# Mutating an antibody Fv against a bacterial DUF433 domain-containing protein

The starting design was an antibody Fv that sat across the loops and helices of a bacterial DUF433 domain-containing protein. All structures here were computed models of the complex, and the binding outcomes are predictions from them, not measurements.

Target: MATAIDIGTLITQSPEVCDGRPRVAGTGVTVMRIAGWHRLGSNPEEIARKTGLTLAQIHAALAYYHANQETIDSDLDHEASEYDRLANEHRPKQR

Starting design: VH: EVQLVQSGAEVKKPGESLKISCKGSGYTFTDYGIGWVRQMPGKGLEWMGIIRPSDSLIRYSPSFQGQVTISADKSISTAYLQWSSLKASDTAMYYCARTFGIYSFDSPFAYWGQGTLVTVSS VL: QSVLTQPPSVSGAPGQRVTISCTGSSSNIGGGFEVHWYQQLPGTAPKLLIYGDDFRLSGVPDRFSGSKSGTSASLAITGLQSEDEADYYCQSYDSSLSASVFGGGTKLTVL

Here is the predicted structure of the unmutated complex.
């Protein structure tokens, strides 16, 4: 009989990978990135297709996100603000 | 406005030491990593390493480990790249660049300095 | 060579579509690590175009797009224009090196 997957093992952190950000175990896909796509309206099936990950991995990442939402949203909001800042600074000046 | 301003071009001889600088402004210096990128004449970009100024954590590419020293002085918002003994093969353009988000080691480089041309010749 | 392999050059006529490949391995792109793309115009510092595989900066024309599959990533440029003539670099983290790497670069020529 196959052993049931411990869902807690699907998300990991290690200092050597992605600055220790939570990620899907065995991959470079961070919870932050999955949460970012989720906040933009992507459903779990779209994220799975984009990443090649299983629905179990995607839902584990989303559960981790919601359990740690304040921290991860802060990182995402910071990234979004840098996106806007960089876009404005690269916009050609109008005459 | 975010700016990275690098120290000026250098002409050196083999065996001399050198320390070039990258001063960040328009943002909170300790919130982002500063990386260094080498471009040899007519060649591509090479990721040399990165420093996280908040805690001075440094990551080198294996190709550059032990070849250069990356450091920062957060009191003056400045990162440094230095050689204890230059070689002719160190002749290149050196860019500093700031990360996009607060994480460093896998981050893209959002803002780039103007580059520092280092020429090492006899 | 490069840990991330790019064709040394590609070319296209104005209005055409070109793609620039970036081929890695399971320790980088194939492991799910993000791919970033840069444009370097002659005599200038590189400029970030695309981060996180396919996120285009809003100041970058929408004719630029990124994609990733397996161990490879691709930058596509449609409606090719003369100002697109530049060097293009991919970047990804490599877990075996514990460091980021750039691809070898691709010179795009607009005919």
């Amino acid at each position: 009989m196959a052993t049931a997957i411990d869902i807690g093992t699907l998300i990991t952190q290690s200092p050597e990978v992605c600055d220790g950000r939570p990620r899907v175990a065995g991959t470079g896909v961070t919870v932050m990135r999955i949460a970012g796509w989720h906040r933009l309206g992507s459903n779990p099936e779209e994220i799975a297709r984009k990443t090649g990950l299983t629905l179990a991995q995607i839902h584990a990442a989303l559960a981790y996100y919601h359990a740690n939402q304040e921290t991860i949203d802060s990182d995402l909001d910071h990234e979004a603000s840098e996106y806007d800042r960089l876009a404005n600074e690269h916009r050609p000046k109008q005459r | 406005e975010v700016q990275l301003v690098q120290s000026g071009a250098e002409v050196k001889k083999p065996g001399e030491s050198l320390k070039i600088s990258c001063k960040g402004s328009g943002y909170t210096f300790t919130d982002y990593g500063i990386g260094w990128v080498r471009q040899m004449p007519g060649k591509g970009l090479e990721w040399m390493g990165i420093i996280r100024p908040s805690d001075s954590l440094i990551r080198y590419s294996p190709s550059f480990q032990g070849q250069v020293t990356i450091s920062a002085d957060k009191s003056i918002s400045t990162a440094y790249l230095q050689w204890s003994s230059l070689k002719a093969s160190d002749t290149a353009m050196y860019y500093c660049a700031r990360t996009f988000g607060i994480y460093s080691f896998d981050s893209p480089f959002a803002y780039w300095g103007q580059g520092t041309l280092v020429t090492v010749s006899s | 060579q490069s840990v991330l392999t790019q064709p040394p050059s590609v070319s296209g006529a104005p209005g055409q579509r070109v793609t620039i490949s970036c081929t890695g391995s399971s320790s980088n792109i194939g492991g799910g690590f993000e791919v970033h793309w840069y444009q370097q115009l002659p005599g200038t510092a590189p400029k970030l175009l695309i981060y996180g595989d396919d996120f285009r900066l809003s100041g970058v024309p929408d004719r630029f797009s990124g994609s990733k599959s397996g161990t490879s990533a691709s930058l596509a440029i449609t409606g090719l224009q003369s100002e697109d003539e530049a060097d293009y670099y991919c970047q990804s983290y490599d877990s075996s090196l514990s460091a980021s790497v750039f691809g070898g670069g691709t010179k795009l020529t607009v005919l």

H: and L: mark the binder's heavy and light chains, and unprefixed residues belong to the target. Numbering is sequential along each chain.

CDR-H3 bridged two surfaces. H:F100 lay against helical residues E79, E82, Y83 and L86, while H:Y103 through H:D106 met the loop carrying D19 and R21. On the light side, L:F33 covered V17, C18 and G28, and CDR-L2 rested against Y83.

## Round 1: H:S104→R and L:G31→Q

Both original residues made backbone hydrogen bonds, H:S104 to D19 and L:G31 to G28. With the two mutations, binding was expected to decrease relative to the starting design.

Both bonds survived, and L:Q31 touched T27. H:R104 formed a salt bridge with E79 but sat near the positive R33, while H:Y103 lost its contacts with R21 and D75. Those costs may have outweighed the new ion pair.

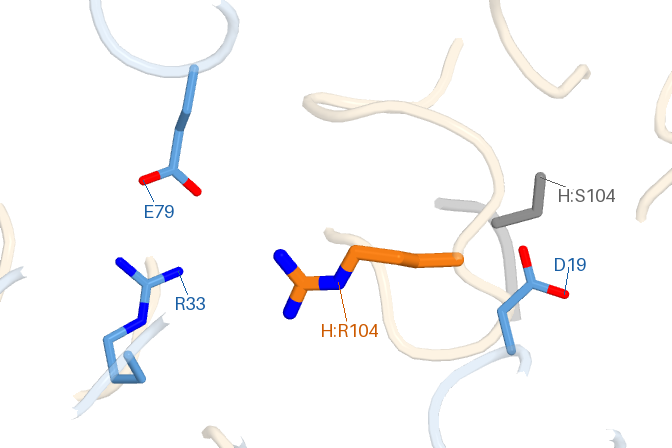
H:S104→R near D19, R33 and E79, with the old side chain gray, the new one orange and target residues blue. Only one of the repeated predictions is pictured each time, with dashes for its possible hydrogen bonds; a bond that most other predictions lack is treated as absent in the text.

## Round 2: H:S104→R

The serine whose backbone bonded to D19 was now replaced alone. Predicted affinity showed a steep decline from the starting design.

The variant could not be placed confidently on the target. Arginine probably fitted poorly here, though the contacts did not establish why it did less harm alongside L:Q31.

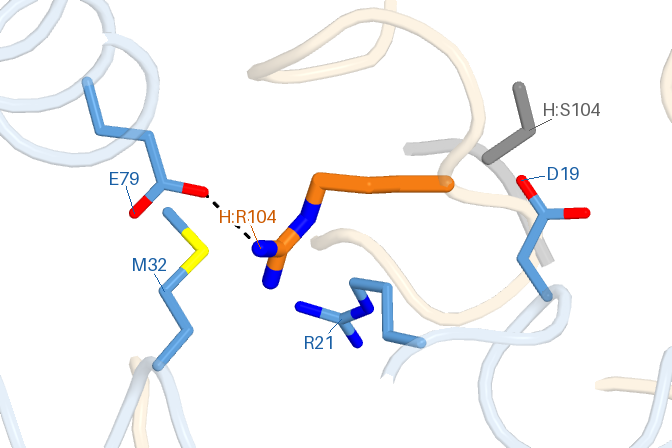
H:S104→R with D19, R21, M32 and E79.

## Round 3: H:R59→F

H:R59, in CDR-H2, only grazed E16. Given phenylalanine there, modelled binding dropped.

The ring found no lasting contact. Even a loosely placed arginine can attract a nearby glutamate, and that attraction may have been what was lost.

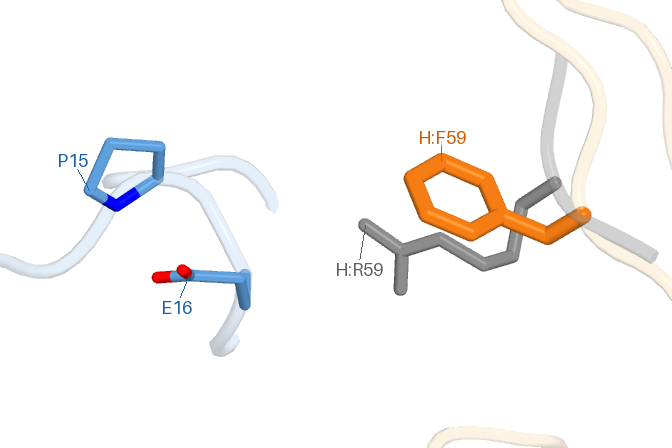
H:R59→F near P15 and E16.

## Round 4: H:I102→R and L:Y93→F

H:I102 in CDR-H3 rested on H78, and L:Y93 in CDR-L3 hydrogen-bonded to the E16 backbone. The predicted interaction gained strength, and this double mutant became the working design.

H:R102 kept the H78 contact and added packing and a salt bridge with D75. L:F93 traded the hydrogen bond for packing against V17. Charge pairing and nonpolar contact could each have helped, but neither mutation was tested alone.

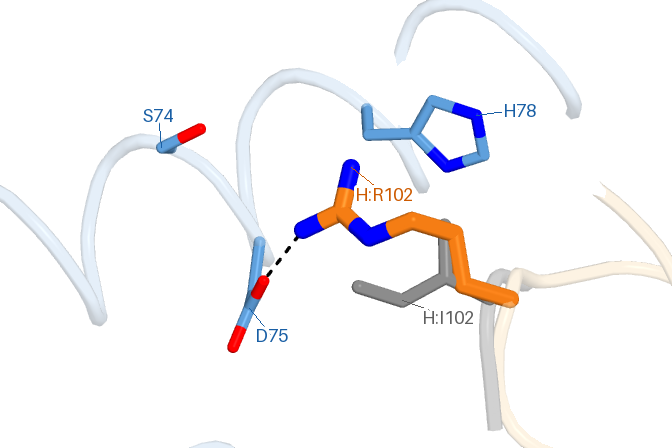
H:I102→R with S74, D75 and H78.

## Round 5: L:G32→L and L:S98→N

L:G32 in CDR-L1 made marginal contact with G28 and V29, as did L:S98 in CDR-L3 with E16. Against the working design, the variant ranked lower for predicted binding.

L:L32 packed against T27 and V29, and L:N98 against E16, but H:Y103 lost its hold on D75. The added contacts may have come at the price of a shifted fit elsewhere.

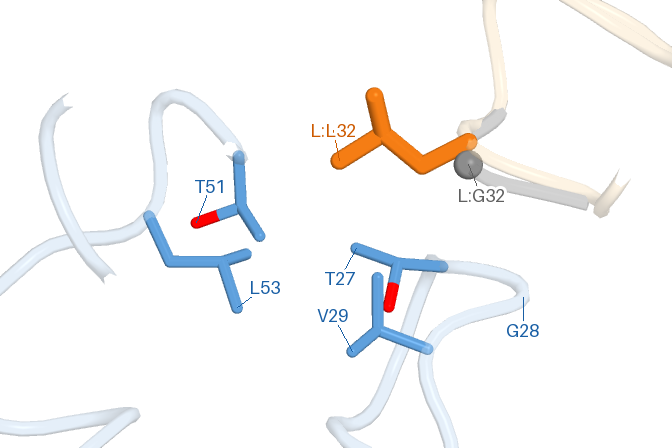
L:G32→L among T27, G28, V29, T51 and L53.

## Round 6: L:G32→A

The same glycine, at the edge of G28 and V29, received just a methyl group. After this mutation, the binder was predicted to bind much more loosely.

Alanine still only brushed those residues, while H:Y103 lost R21 and D75. Since so small a side chain hurt, the loop probably depended on glycine's backbone freedom or close fit.

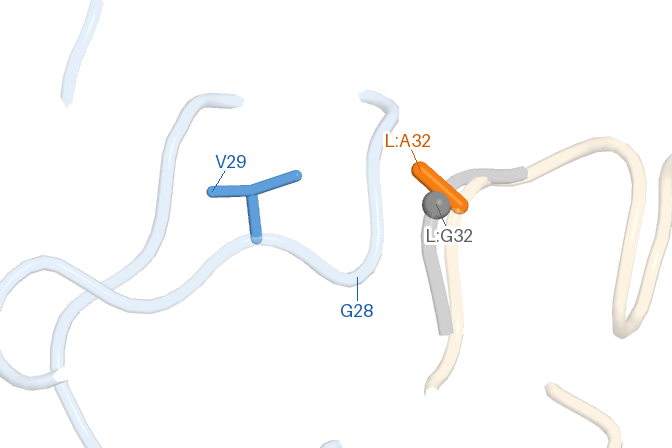
L:G32→A beside G28 and V29.

## Round 7: H:R98→H

At the base of CDR-H3, H:R98 formed a salt bridge with E82 while lying near the like-charged R85. With histidine in place, binding was expected to decrease relative to the working design.

H:H98 hydrogen-bonded to R85, and H:Y111 gained packing there. However, the E82 bridge disappeared, as did the backbone bond from H:F105 to D19. Pairing with E82 seemed to be worth the repulsion from R85.

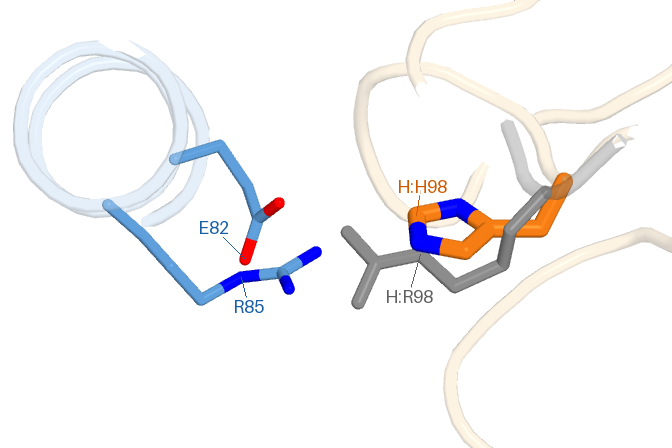
H:R98→H with E82 and R85.

## Round 8: L:G32→F and L:F33→Q

L:G32 skimmed G28 and V29, while its neighbor L:F33 covered V17, C18 and G28. Computed affinity fell far below that of the working design.

No reliable bound arrangement emerged, so new contacts could not be read. Losing the glycine, exchanging the neighboring ring for a polar amide, or both could have been responsible.

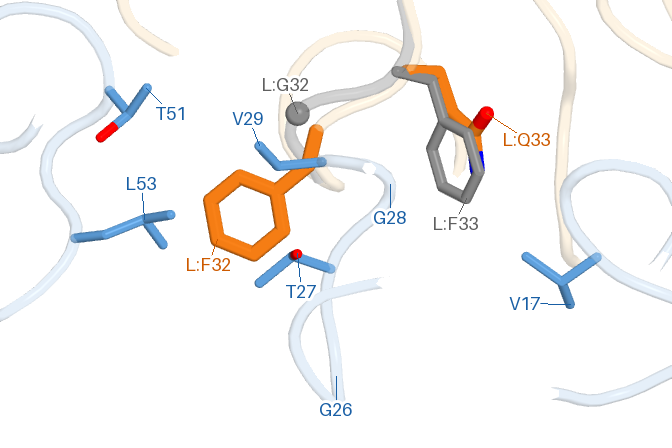
L:G32→F and L:F33→Q, overlaid on the earlier design's pose, near V17, T27, G28 and V29.

## Round 9: H:S104→F and H:D106→Y

H:S104 held D19 through its backbone, and H:D106 touched C18 and formed a salt bridge with R21. With aromatics at both positions, predicted binding dropped.

H:F104 kept the backbone bond, and H:Y106 lay against V17 and C18, hydrogen-bonding to the latter's backbone. The R21 bridge was gone, along with the bridge from H:R52 to D19 and the packing of H:Y111 on E89 and L:F93 on V17. Two large rings may have crowded this region.

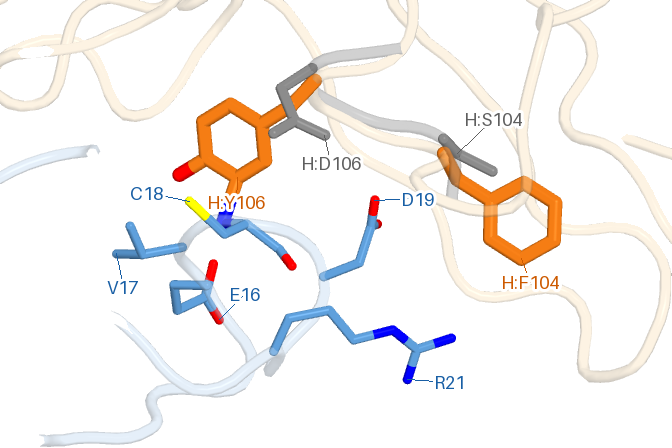
H:S104→F and H:D106→Y with E16, V17, C18, D19 and R21.

## Round 10: L:F93→A

L:F93 had been resting on V17. The modelled interaction of the alanine variant lost a great deal of strength against the working design.

Alanine made no consistent contact, H:Y103 lost D75, and H:S104 lost its bond to D19. The ring probably both covered V17 and helped hold CDR-H3 in position.

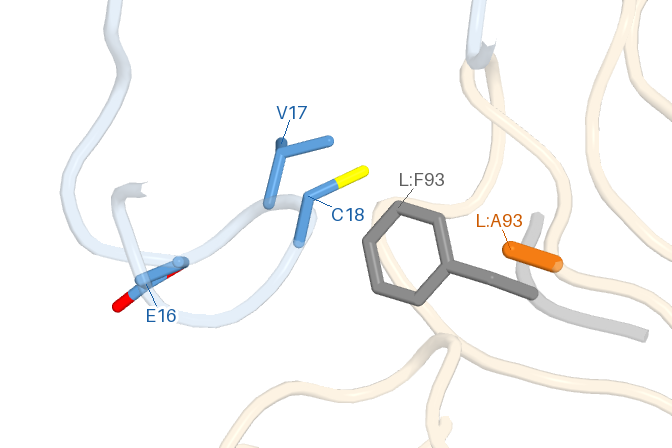
L:F93→A near E16, V17 and C18.

## Round 11: L:F55→I

L:F55 in CDR-L2 had touched W37 at the start but had no stable partner in the working design. The isoleucine variant ranked higher for predicted binding and was carried forward.

L:I55 only grazed R33 and Y83. Elsewhere, L:Y51 gained a hydrogen bond to E79, and H:A110 lost contact with L86. The benefit was probably indirect, with the smaller side chain letting its neighbors settle against the helix.

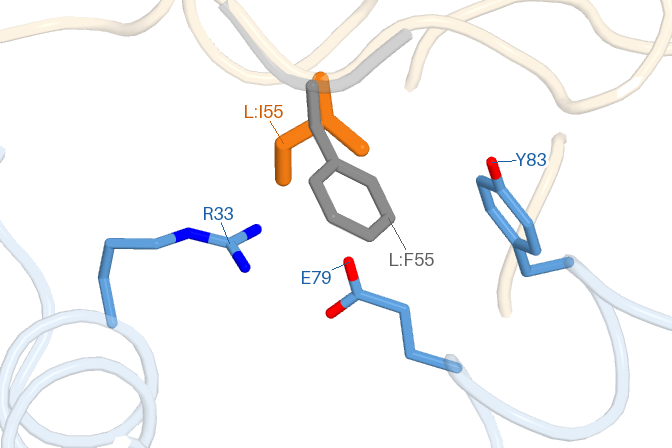
L:F55→I with R33, E79 and Y83.

## Round 12: L:S98→L

L:S98 scarcely reached E16. After the change to leucine, the binder was predicted to bind more tightly, and the mutation joined the working design.

L:L98 packed against E16. Glutamate has a nonpolar stretch behind its charged tip, which leucine could plausibly cover better than serine.

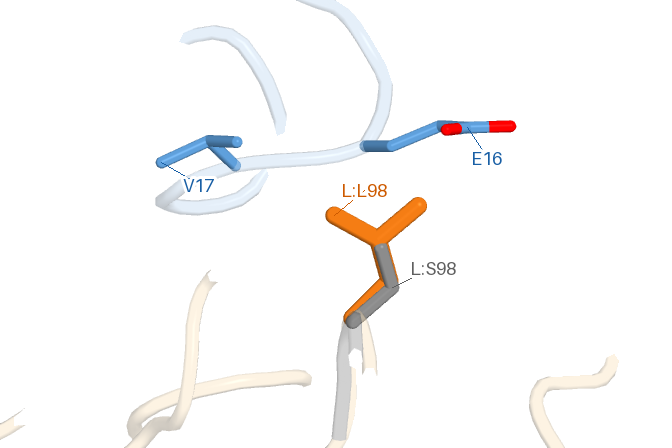
L:S98→L beside E16 and V17.

## Round 13: L:F33→S

L:F33 now spanned V17, C18, T27 and G28. Given serine there, computed binding dropped sharply.

Only a faint contact with G28 remained. This single mutation suggested that the broad ring mattered in itself, joining two target loop segments that a small polar side chain could not span.

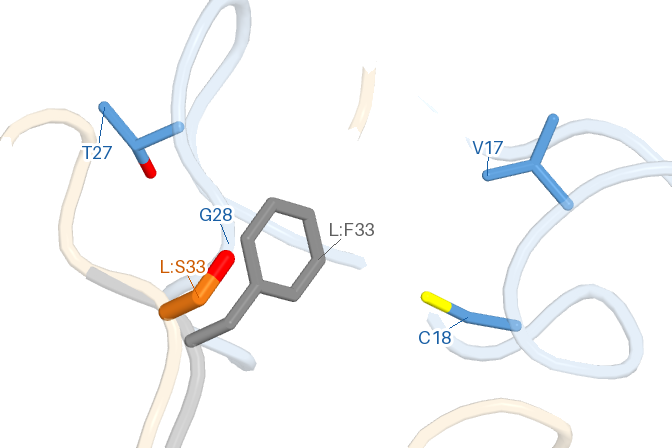
L:F33→S with V17, C18, T27 and G28.

## Round 14: H:D106→T

H:D106 touched C18 and paired with R21, but also sat near the negative D19. Predicted affinity with threonine showed no real departure from the working design, which kept its aspartate.

H:T106 still touched C18 and hydrogen-bonded to R21, while L:F33 lost its C18 contact. Relief from repulsion by D19 may have offset the lost salt bridge.

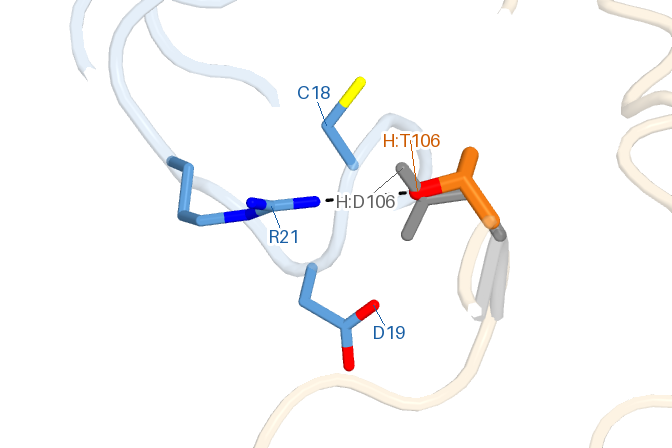
H:D106→T near C18, D19 and R21.

## Round 15: H:Y103→F and L:L98→N

H:Y103 lay against D19, R21 and D75 and hydrogen-bonded to D75, while L:L98 covered E16. The predicted interaction kept roughly the strength of the working design, and neither mutation was adopted.

H:F103 lost the hydrogen bond but retained the packing and added M32, whereas L:N98 hardly reached E16. H:R102 gained a bond to the S74 backbone, and L:F33 lost C18. Gains around the ring may have cancelled the loss of leucine, though the two effects were not separated.

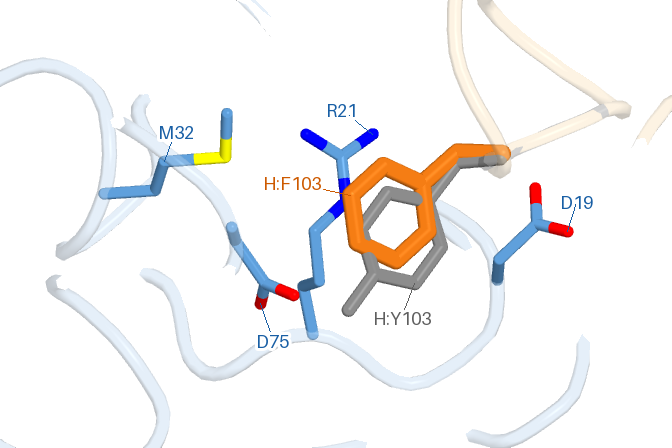
H:Y103→F among D19, R21, M32 and D75.

## Round 16: H:F105→L

H:F105 met D19 through both packing and a backbone hydrogen bond. Compared with the working design, the leucine variant ranked about equally for predicted binding and was not kept.

H:L105 preserved both interactions and also touched E16, suggesting that this position did not need an aromatic ring.

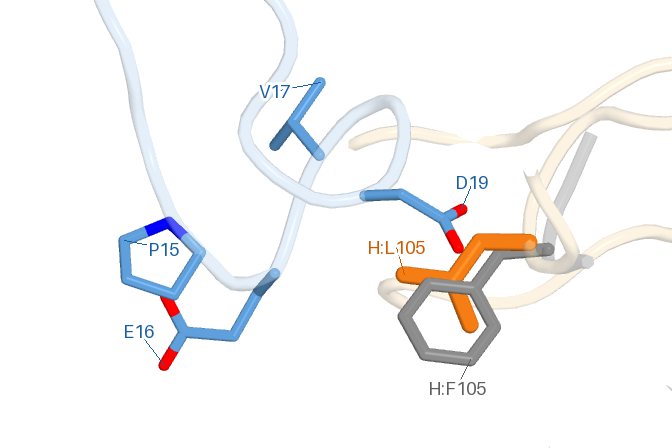
H:F105→L with P15, E16, V17 and D19.

## The resulting design

The best design came from round 12 and carried H:I102→R, L:F55→I, L:Y93→F and L:S98→L. It ranked far above the start for predicted binding, with a confidently modelled interface.

Final design: VH: EVQLVQSGAEVKKPGESLKISCKGSGYTFTDYGIGWVRQMPGKGLEWMGIIRPSDSLIRYSPSFQGQVTISADKSISTAYLQWSSLKASDTAMYYCARTFGRYSFDSPFAYWGQGTLVTVSS VL: QSVLTQPPSVSGAPGQRVTISCTGSSSNIGGGFEVHWYQQLPGTAPKLLIYGDDIRLSGVPDRFSGSKSGTSASLAITGLQSEDEADYYCQSFDSSLLASVFGGGTKLTVL

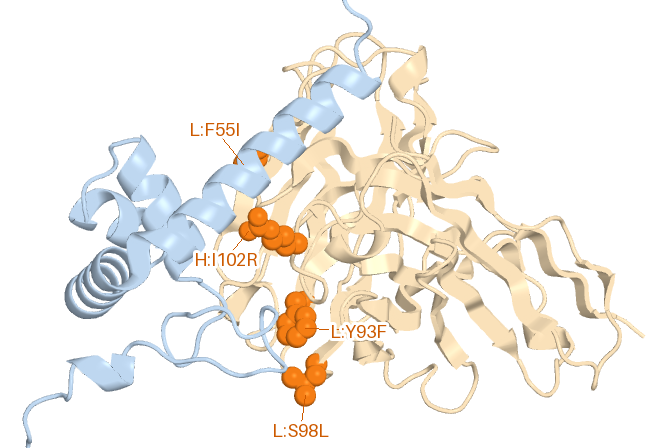
The whole final complex, with the target pale blue, the binder pale orange and side chains that differ from the start as orange spheres.

## What this target wants from a binder

Along the target's acidic helix, the predictions favored arginine at H:98 facing E82 and, as part of a double mutation, at H:102 facing D75. H:F100, H:Y111 and L:L57 supplied packing around Y83 and L86, though they were never varied. At L:55, isoleucine was preferred to phenylalanine.

Over the target loops, the models favored rings at L:33 and L:93 against V17, with leucine at L:98 and arginine at H:59 near E16. D19 was held by H:R52 and the backbones of H:104 and H:105, with an aromatic at H:103 alongside. Leucine at H:105 and threonine at H:106 were tolerated.

The predictions argued against replacing L:G32, shrinking L:F33 or L:F93, or placing arginine at H:104, and against paired aromatics at H:104 and H:106. Variants that added contacts while loosening CDR-H3's hold on D19, R21 or D75 generally fared worse.